# Mutating an antibody Fv against a DUF3168 domain-containing protein

Target, a bacterial DUF3168 domain-containing protein: MNDYNILQALRGVYVTSTTTTSDNTSYIDPPESFSPYGKPLWFDEDFIPATSDTMGKTKQSGDSDRGIYQITVYTPINVGDYGKSMSDAVSAIKAVFFNGASNVYQGQKVDILDVTAQGQSENESWVRRIISINYLTFSTR

Starting Fv, with each chain numbered sequentially: VH: EVQLVESGGGLVQPGGSLRLSCAASGFTSNSLYESWVRQAPGKGLEWVANIYLLGGDTYYLDSLKGRFTISRDNAKNSLYLQMNSLRAEDTAVYYCARSNVLLQNALDPWGQGTLVTVSS VL: DIQMTQSPSSLSASVGDRVTITCRASQGIDNDLAWYQQKPGKAPKLLLYAASRLQSGVPSRFSGSGSGTDFTLTISSLQPEDFATYYCQQSFTDRWTFGQGTKVEIK

Here is the predicted structure of the unmutated complex.
């Protein structure tokens, strides 16, 4: 199991969302530094690697591992649109991440189990919502 | 709605080369794989090659590796298949198709195909 | 690579008949299985994805079932426009394979 291949399969689904652009995501270890300032909408990527699910049995070819791909959505505080930009962005992410969605990269299959969005929170600069994408991967020997 | 149009097919002698093109009209954000699939006269569908749009990794039917090259021009929204050292068994209609991530990477849409004939 | 085997290779049926086509994968592919219809001289058309989900615009007489290695396409009441060749295809890996096809002929 290769964590980079899992991440690239998940990131591949993420970049198909209508809300993402070439410069509005703070990716893990990007080639250039990310600046959120001046953006009306931006995202932060986190990856929590899969762990093996073992139900008291020897792991077999095709056994599953679970993990979390996390996208945090940010909009500026005091935009005055009554939450429309945040709601639209969350909906666009959920349009590609849903139960039954899947992808493959370099032989690594990932399946989306569920997607949950946390309640809105904010600080001095940003309103944010965390979208947790639970995924399943297959381990092959 | 996205439409795919293949071009570049024709008659070529064994050992020759052709470059197939697939132009997309319209834009969709749901495609992650773009593919070439071929069909010899009277035969079934055979997958030829894939390209993964994030990073551009390529995959080939083993028997074609080293002779065929899939590539993409993102600015032109176009997919290509460079076919070298062509053989009679490469005679087929060549389709381009796009995966749809919302359909578990099932292929939709397809082009109408372009015929490649390899004969002396 | 994963081999996909369809059965039967051809069949003849009357309008109104129930038609069943099977597809077997050489290893487990979960539900990463699509069905395509191809009419003579035309490009393939997606019918079903995820083994059992109907693509938009496909009549409800088409249905699919299966998971793992054994999959079935069913046409509940065959219509004249269903004369075609049908293919299964796995997308479980990034190296795809099609079944050899099943030709359905209308009497």
């Amino acid at each position: 199991m290769n964590d980079y291949n899992i991440l690239q399969a998940l990131r591949g689904v993420y970049v198909t969302s209508t809300t993402t652009t070439s410069d509005n995501t703070s990716y893990i270890d990007p080639p250039e530094s990310f600046s959120p300032y001046g953006k009306p909408l931006w995202f932060d990527e986190d990856f929590i690697p899969a762990t093996s699910d073992t139900m008291g049995k020897t792991k077999q070819s095709g056994d599953s591992d679970r993990g979390i791909y996390q996208i945090t959505v940010y909009t500026p505080i005091n935009v005055g649109d009554y939450g429309k930009s945040m709601s639209d962005a969350v909906s666009a992410i959920k349009a590609v991440f849903f139960n039954g969605a899947s992808n493959v990269y370099q032989g690594q299959k990932v399946d989306i189990l569920d997607v949950t969005a946390q309640g809105q929170s904010e600080n001095e600069s940003w309103v944010r919502r965390i979208i947790s994408i639970n995924y399943l991967t297959f381990s092959t020997r | 709605e996205v439409q795919l149009v293949e071009s570049g097919g024709g008659l070529v002698q064994p050992g020759g080369s052709l470059r197939l093109s697939c132009a997309a009209s319209g834009f969709t954000s749901n495609s992650l794989y773009e593919s070439w699939v071929r069909q010899a006269p009277g035969k079934g569908l055979e997958w030829v090659a894939n390209i993964y749009l994030l990073g551009g990794d390529t995959y080939y039917l083993d028997s074609l590796k080293g002779r065929f090259t899939i590539s993409r021009d993102n600015a032109k929204n176009s997919l290509y298949l460079q076919m070298n050292s062509l053989r009679a068994e490469d005679t087929a209609v060549y389709y381009c198709a796009r995966s749809n991530v919302l359909l578990q990477n099932a292929l939709d849409p397809w082009g109408q195909g372009t015929l490649v004939t390899v004969s002396s | 690579d994963i081999q996909m085997t369809q059965s039967p290779s051809s069949l003849s049926a009357s309008v109104g008949d129930r038609v069943t086509i099977t597809c077997r994968a050489s290893q487990g592919i979960d539900n990463d299985l699509a069905w395509y219809q191809q009419k003579p001289g035309k490009a393939p058309k997606l019918l079903l994805y995820a083994a059992s989900r109907l693509q938009s615009g496909v009549p409800s007489r088409f249905s699919g079932s299966g998971s793992g290695t054994d999959f079935t396409l069913t046409i509940s009441s065959l219509q004249p426009e269903d004369f075609a060749t049908y293919y299964c295809q796995q997308s479980f890996t990034d190296r795809w394979t099609f079944g050899q096809g099943t030709k359905v002929e209308i009497k």

All structures and binding effects described here are computed, not measured.

## 1. Heavy L54M + heavy L102F

This candidate is computed to be unfavorable relative to the starting design. Beforehand, heavy Leu54 in CDR-H2 rests against target Gln8 and Arg11, and heavy Leu102 in CDR-H3 against the hydrophobic target residues Val96 and Phe98. The candidate cannot be placed reliably, so contacts do not explain the result.

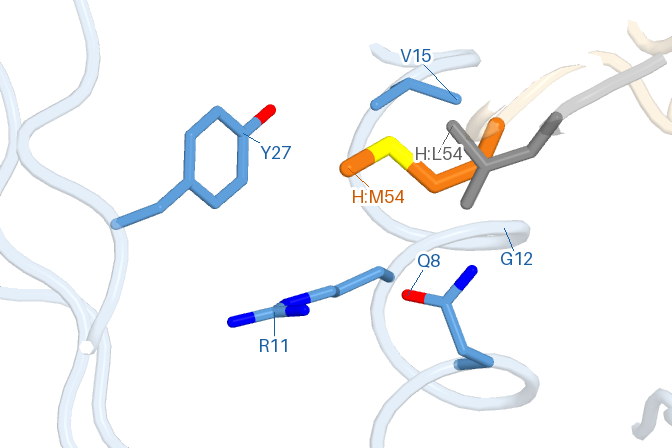
Heavy L54M near target Gln8, Arg11 and Tyr27, with the old side chain gray, the new one orange and target residues blue. Throughout, dashed lines are the polar contacts of just the one model drawn; a bond that most other predictions lack is treated as absent in the text.

## 2. Heavy L102F + light D94Q

The pair is computed to be strongly unfavorable. Light Asp94 in CDR-L3 originally hydrogen-bonds to the backbone of the target's Gln106–Gly107 loop. Glutamine removes a charge that may suit this site, but with no dependable binding geometry, neither mutation can be singled out.

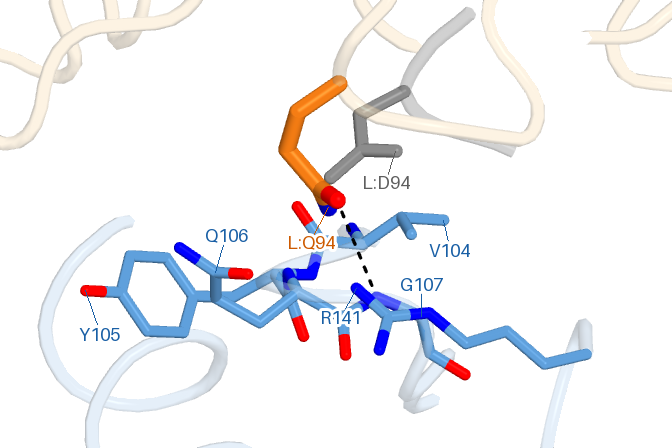
Light D94Q near target Tyr105, Gln106 and Gly107.

## 3. Heavy Y33V + heavy D57S

These mutations are computed to be strongly unfavorable. In the running best, heavy Tyr33 in CDR-H1 hydrogen-bonds to the backbone of target Val104, and heavy Asp57 in CDR-H2 to target Tyr105 and Gln106. The shorter replacements may be unable to make these bonds, although the modelled complex is too uncertain to tell.

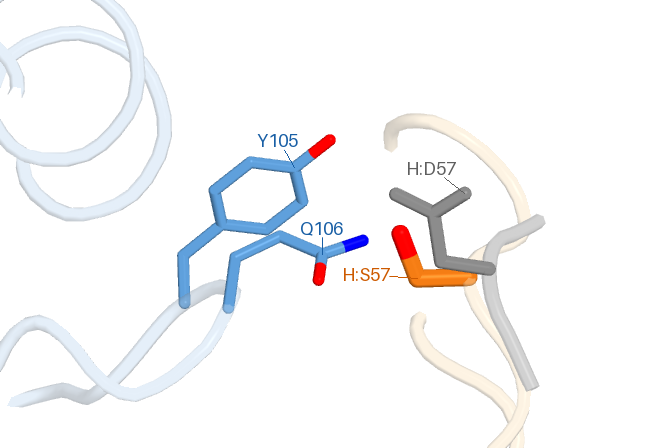
Heavy D57S near target Tyr105 and Gln106, with the candidate laid onto the earlier design's pose.

## 4. Heavy L32I + light F92W

This combination is computed to be favorable and becomes the running best. Light Phe92 touches target Lys109, whereas the larger tryptophan also reaches target Phe138 and Thr140. Heavy Ile32 keeps leucine's contact with target Gly12 but leaves Val13 and Thr16. The broader ring may supply the gain, though the mutations are not tested separately.

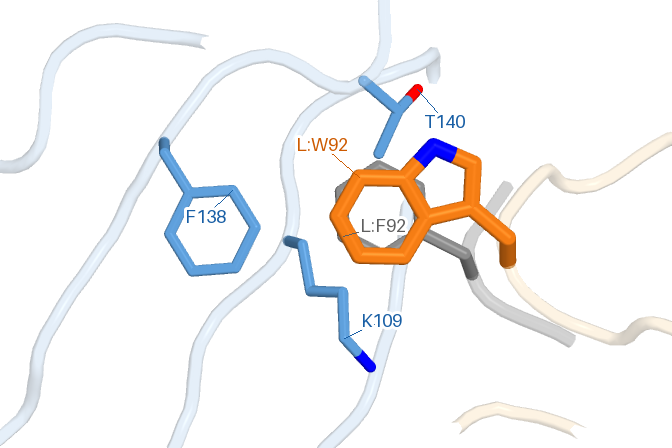
Light F92W with target Lys109, Phe138 and Thr140.

## 5. Light D32Q + light W92S

The effect is computed to be roughly neutral, and the running best stays. Light Gln32 in CDR-L1 lies against target Lys109 without the former salt bridge, and light Ser92 gives up tryptophan's packing, only grazing target Val104. Light Asp30 takes over the salt bridge, which may offset these losses.

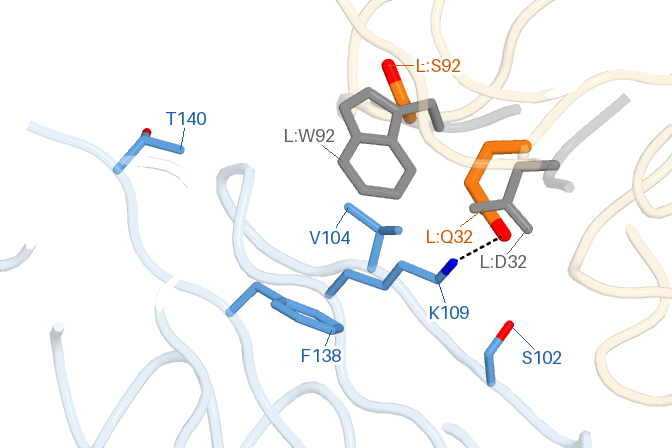
Light W92S and D32Q near target Val104, Lys109, Phe138 and Thr140.

## 6. Heavy I32L + heavy L102D

This candidate is computed to be strongly unfavorable. Heavy Leu32 still meets target Gly12, but heavy Asp102 abandons target Val96 and Phe98. The binder shifts, breaking the hydrogen bonds from heavy Tyr33 and Tyr52 to target Val104 and Asn103. A carboxylate facing a hydrophobic patch is the likeliest cause.

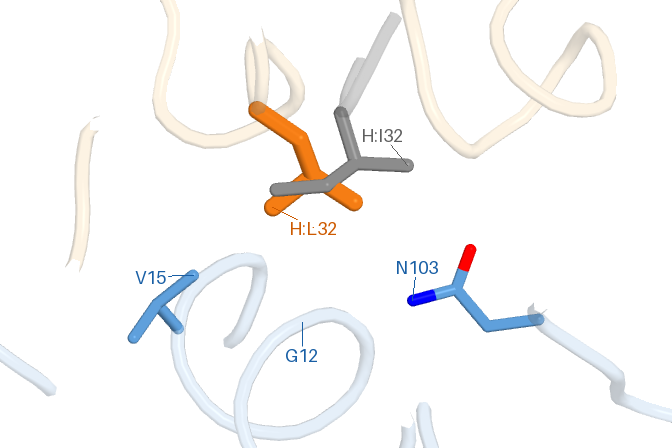
Heavy I32L near target Gly12, Val15 and Asn103.

## 7. Heavy Y33A + light W92F

Together these are computed to be unfavorable. Heavy Ala33 cannot keep tyrosine's hydrogen bond to target Val104, and light Phe92 sits against target Val104 and Gly107 instead of Lys109, Phe138 and Thr140. The Fv repositions, and heavy Tyr52 loses its bonds to target Gln8 and Asn103, suggesting that the larger side chains help maintain the orientation.

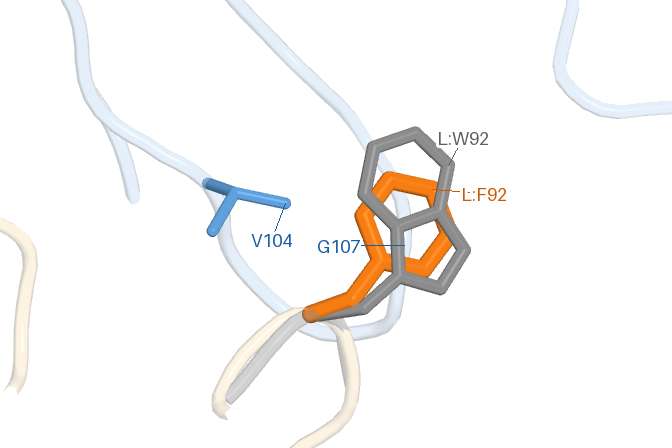
Light W92F near target Val104 and Gly107, with the old binder laid onto the new pose.

## 8. Heavy L54F + heavy L102F

The two phenylalanines are computed to be favorable, giving a new running best. Heavy Phe54 keeps leucine's packing against target Gln8 and Arg11 and extends to Val15 and Tyr27, while heavy Phe102 still covers target Val96 and Phe98. A rigid ring may fit this helix face better than leucine or methionine. L102F also appears in candidates 1 and 2, so its effect seems to depend on the accompanying residues.

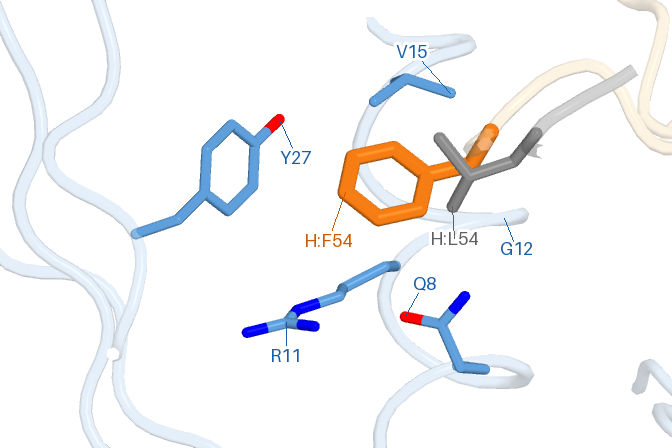
Heavy L54F with target Gln8, Arg11, Val15 and Tyr27.

## 9. Heavy N30K + light D94E

This pairing is computed to be unfavorable. Heavy Asn30 only brushes target Thr16, whereas lysine packs there and hydrogen-bonds to target Ser17 and Thr20. Light Glu94 keeps the bond to the target Gln106 backbone, while its packing moves from Tyr105 to Gln106. Heavy Asp57 stops packing against target Tyr105, but the contacts offer no clear explanation.

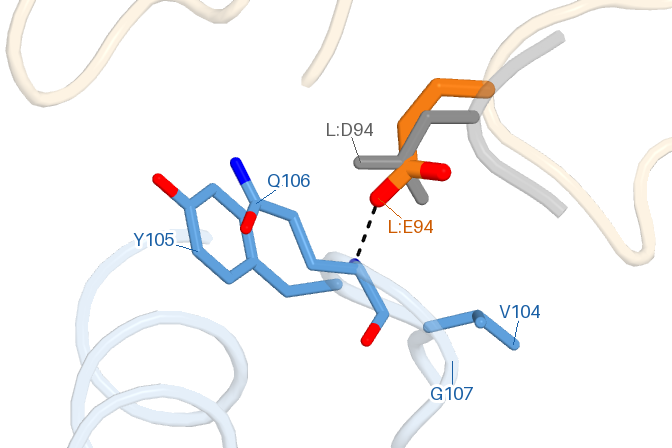
Light D94E near target Val104, Tyr105, Gln106 and Gly107.

## 10. Heavy L53G + light D94E

The candidate is computed to be favorable and replaces the running best. Light Glu94 engages target Gln106 as in candidate 9. Heavy Leu53 has no stable target contact, and glycine only skims target Val15. However, heavy Phe27 and Ser29 now reach target Thr18, and heavy Asn30 meets target Val15, although heavy Tyr33 loses its bond to target Val104.

Since candidates 9 and 10 share D94E, the heavy-chain mutations separate them. Removing the leucine side chain may let CDR-H1 settle closer to the target.

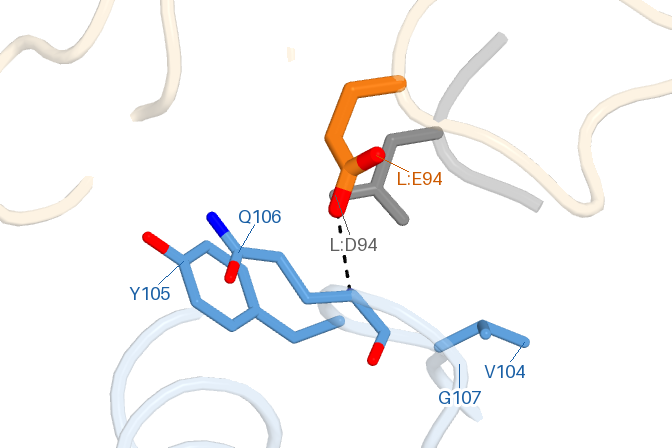
Light D94E beside target residues Val104 to Gly107.

## 11. Heavy Y33F + light N31V

These substitutions are computed to be unfavorable. Heavy residue 33 makes only marginal contact with either ring. Light Val31 cannot reproduce asparagine's hydrogen bond to target Lys109, and the salt bridge from light Asp30 also disappears. Heavy Ile32 and light Trp92 lose some packing too, so the cost may extend beyond the lysine site.

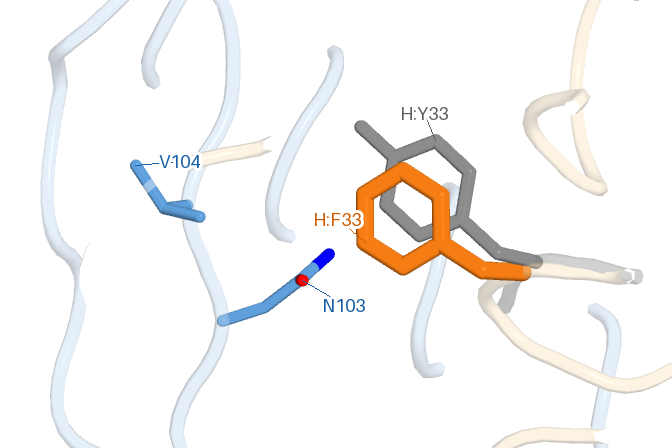
Heavy Y33F near target Asn103 and Val104.

## 12. Light D30G + light N31P

The change is computed to be about neutral and is not carried forward. Both positions let go of target Lys109, forfeiting a salt bridge and a hydrogen bond. Light Asp32 remains available, and heavy Tyr33 and Tyr52 regain bonds to the backbone of target Val104 and Gly12, which may compensate.

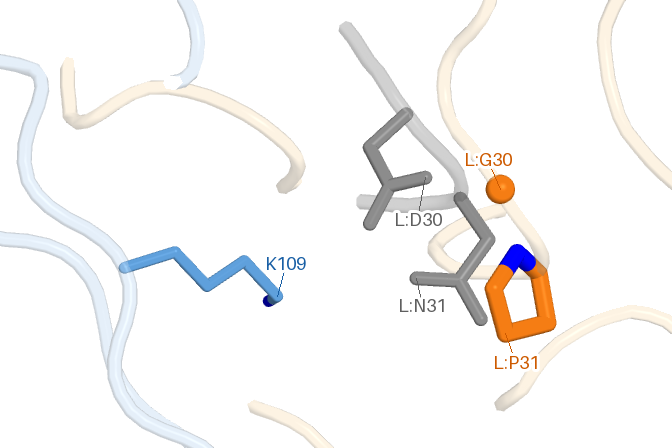
Light D30G and N31P near target Lys109.

## 13. Heavy I32L + heavy D57P

This pair is computed to be strongly unfavorable. In the running best, heavy Ile32 contacts target Gly12, Val13 and Asn103, and heavy Asp57 hydrogen-bonds to target Tyr105. No trustworthy complex emerges for the candidate. Because the starting design accommodates leucine, suspicion falls more on proline, which lacks a polar side chain and could distort CDR-H2.

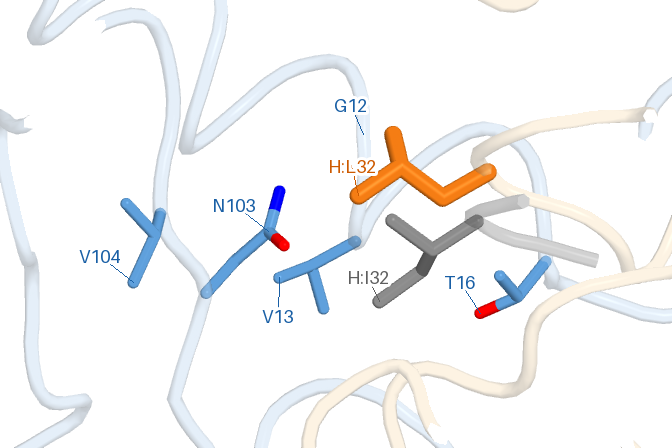
Heavy I32L near target Gly12, Val13, Thr16 and Asn103.

## 14. Heavy F102W + light D32S

The result is computed to be strongly unfavorable. Heavy Trp102 retains phenylalanine's contact with target Phe98 but loses Val96, and light Ser32 drops the salt bridge to target Lys109. Heavy Ser29 also loses its contacts with target Thr16 and Thr18. Candidate 5 tolerates an uncharged light residue 32, which hints that tryptophan is too bulky at heavy 102.

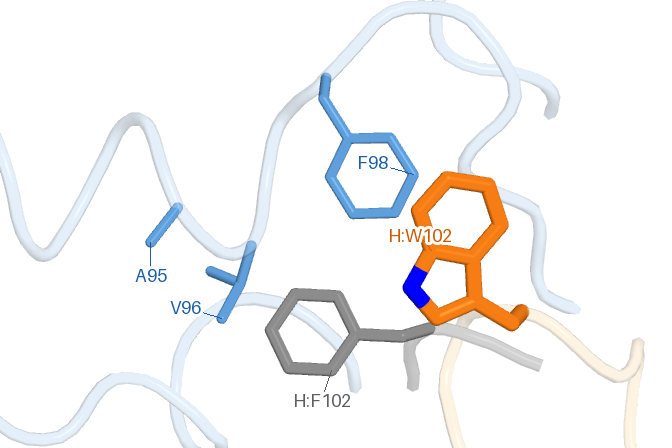
Heavy F102W near target Ala95, Val96 and Phe98.

## The final design

Candidate 10 is the overall best, carrying heavy L32I + L53G + L54F + L102F and light F92W + D94E. It is computed to be strongly favorable relative to the start, with a confidently predicted interface.

Final sequence: VH: EVQLVESGGGLVQPGGSLRLSCAASGFTSNSIYESWVRQAPGKGLEWVANIYGFGGDTYYLDSLKGRFTISRDNAKNSLYLQMNSLRAEDTAVYYCARSNVFLQNALDPWGQGTLVTVSS VL: DIQMTQSPSSLSASVGDRVTITCRASQGIDNDLAWYQQKPGKAPKLLLYAASRLQSGVPSRFSGSGSGTDFTLTISSLQPEDFATYYCQQSWTERWTFGQGTKVEIK

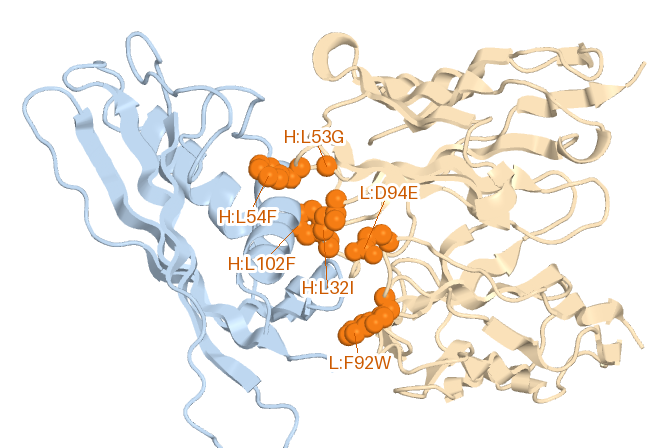
The final complex, with the target pale blue, the binder pale orange and side chains that differ from the start as orange spheres.

## What the predictions favor

Along the target helix from Gln8 to Thr16, the predictions favor hydrophobic packing, with phenylalanine at heavy 54 and isoleucine at heavy 32, accompanied by glycine at heavy 53. Target Val96 and Phe98 suit leucine or phenylalanine at heavy 102.

The target segment from Asn103 to Gln106 calls for hydrogen-bonding partners: heavy Tyr52, Asp57 and Asn105, and an acidic residue at light 94. Target Lys109 suits a nearby CDR-L1 carboxylate, though its position seems flexible. Light Trp92 adds packing there but appears dispensable in candidate 5.

The predictions argue against aspartate or tryptophan at heavy 102 and against replacing heavy Tyr33 or Asp57. Every mutation is tested in a pair, so these single-position preferences remain inferences.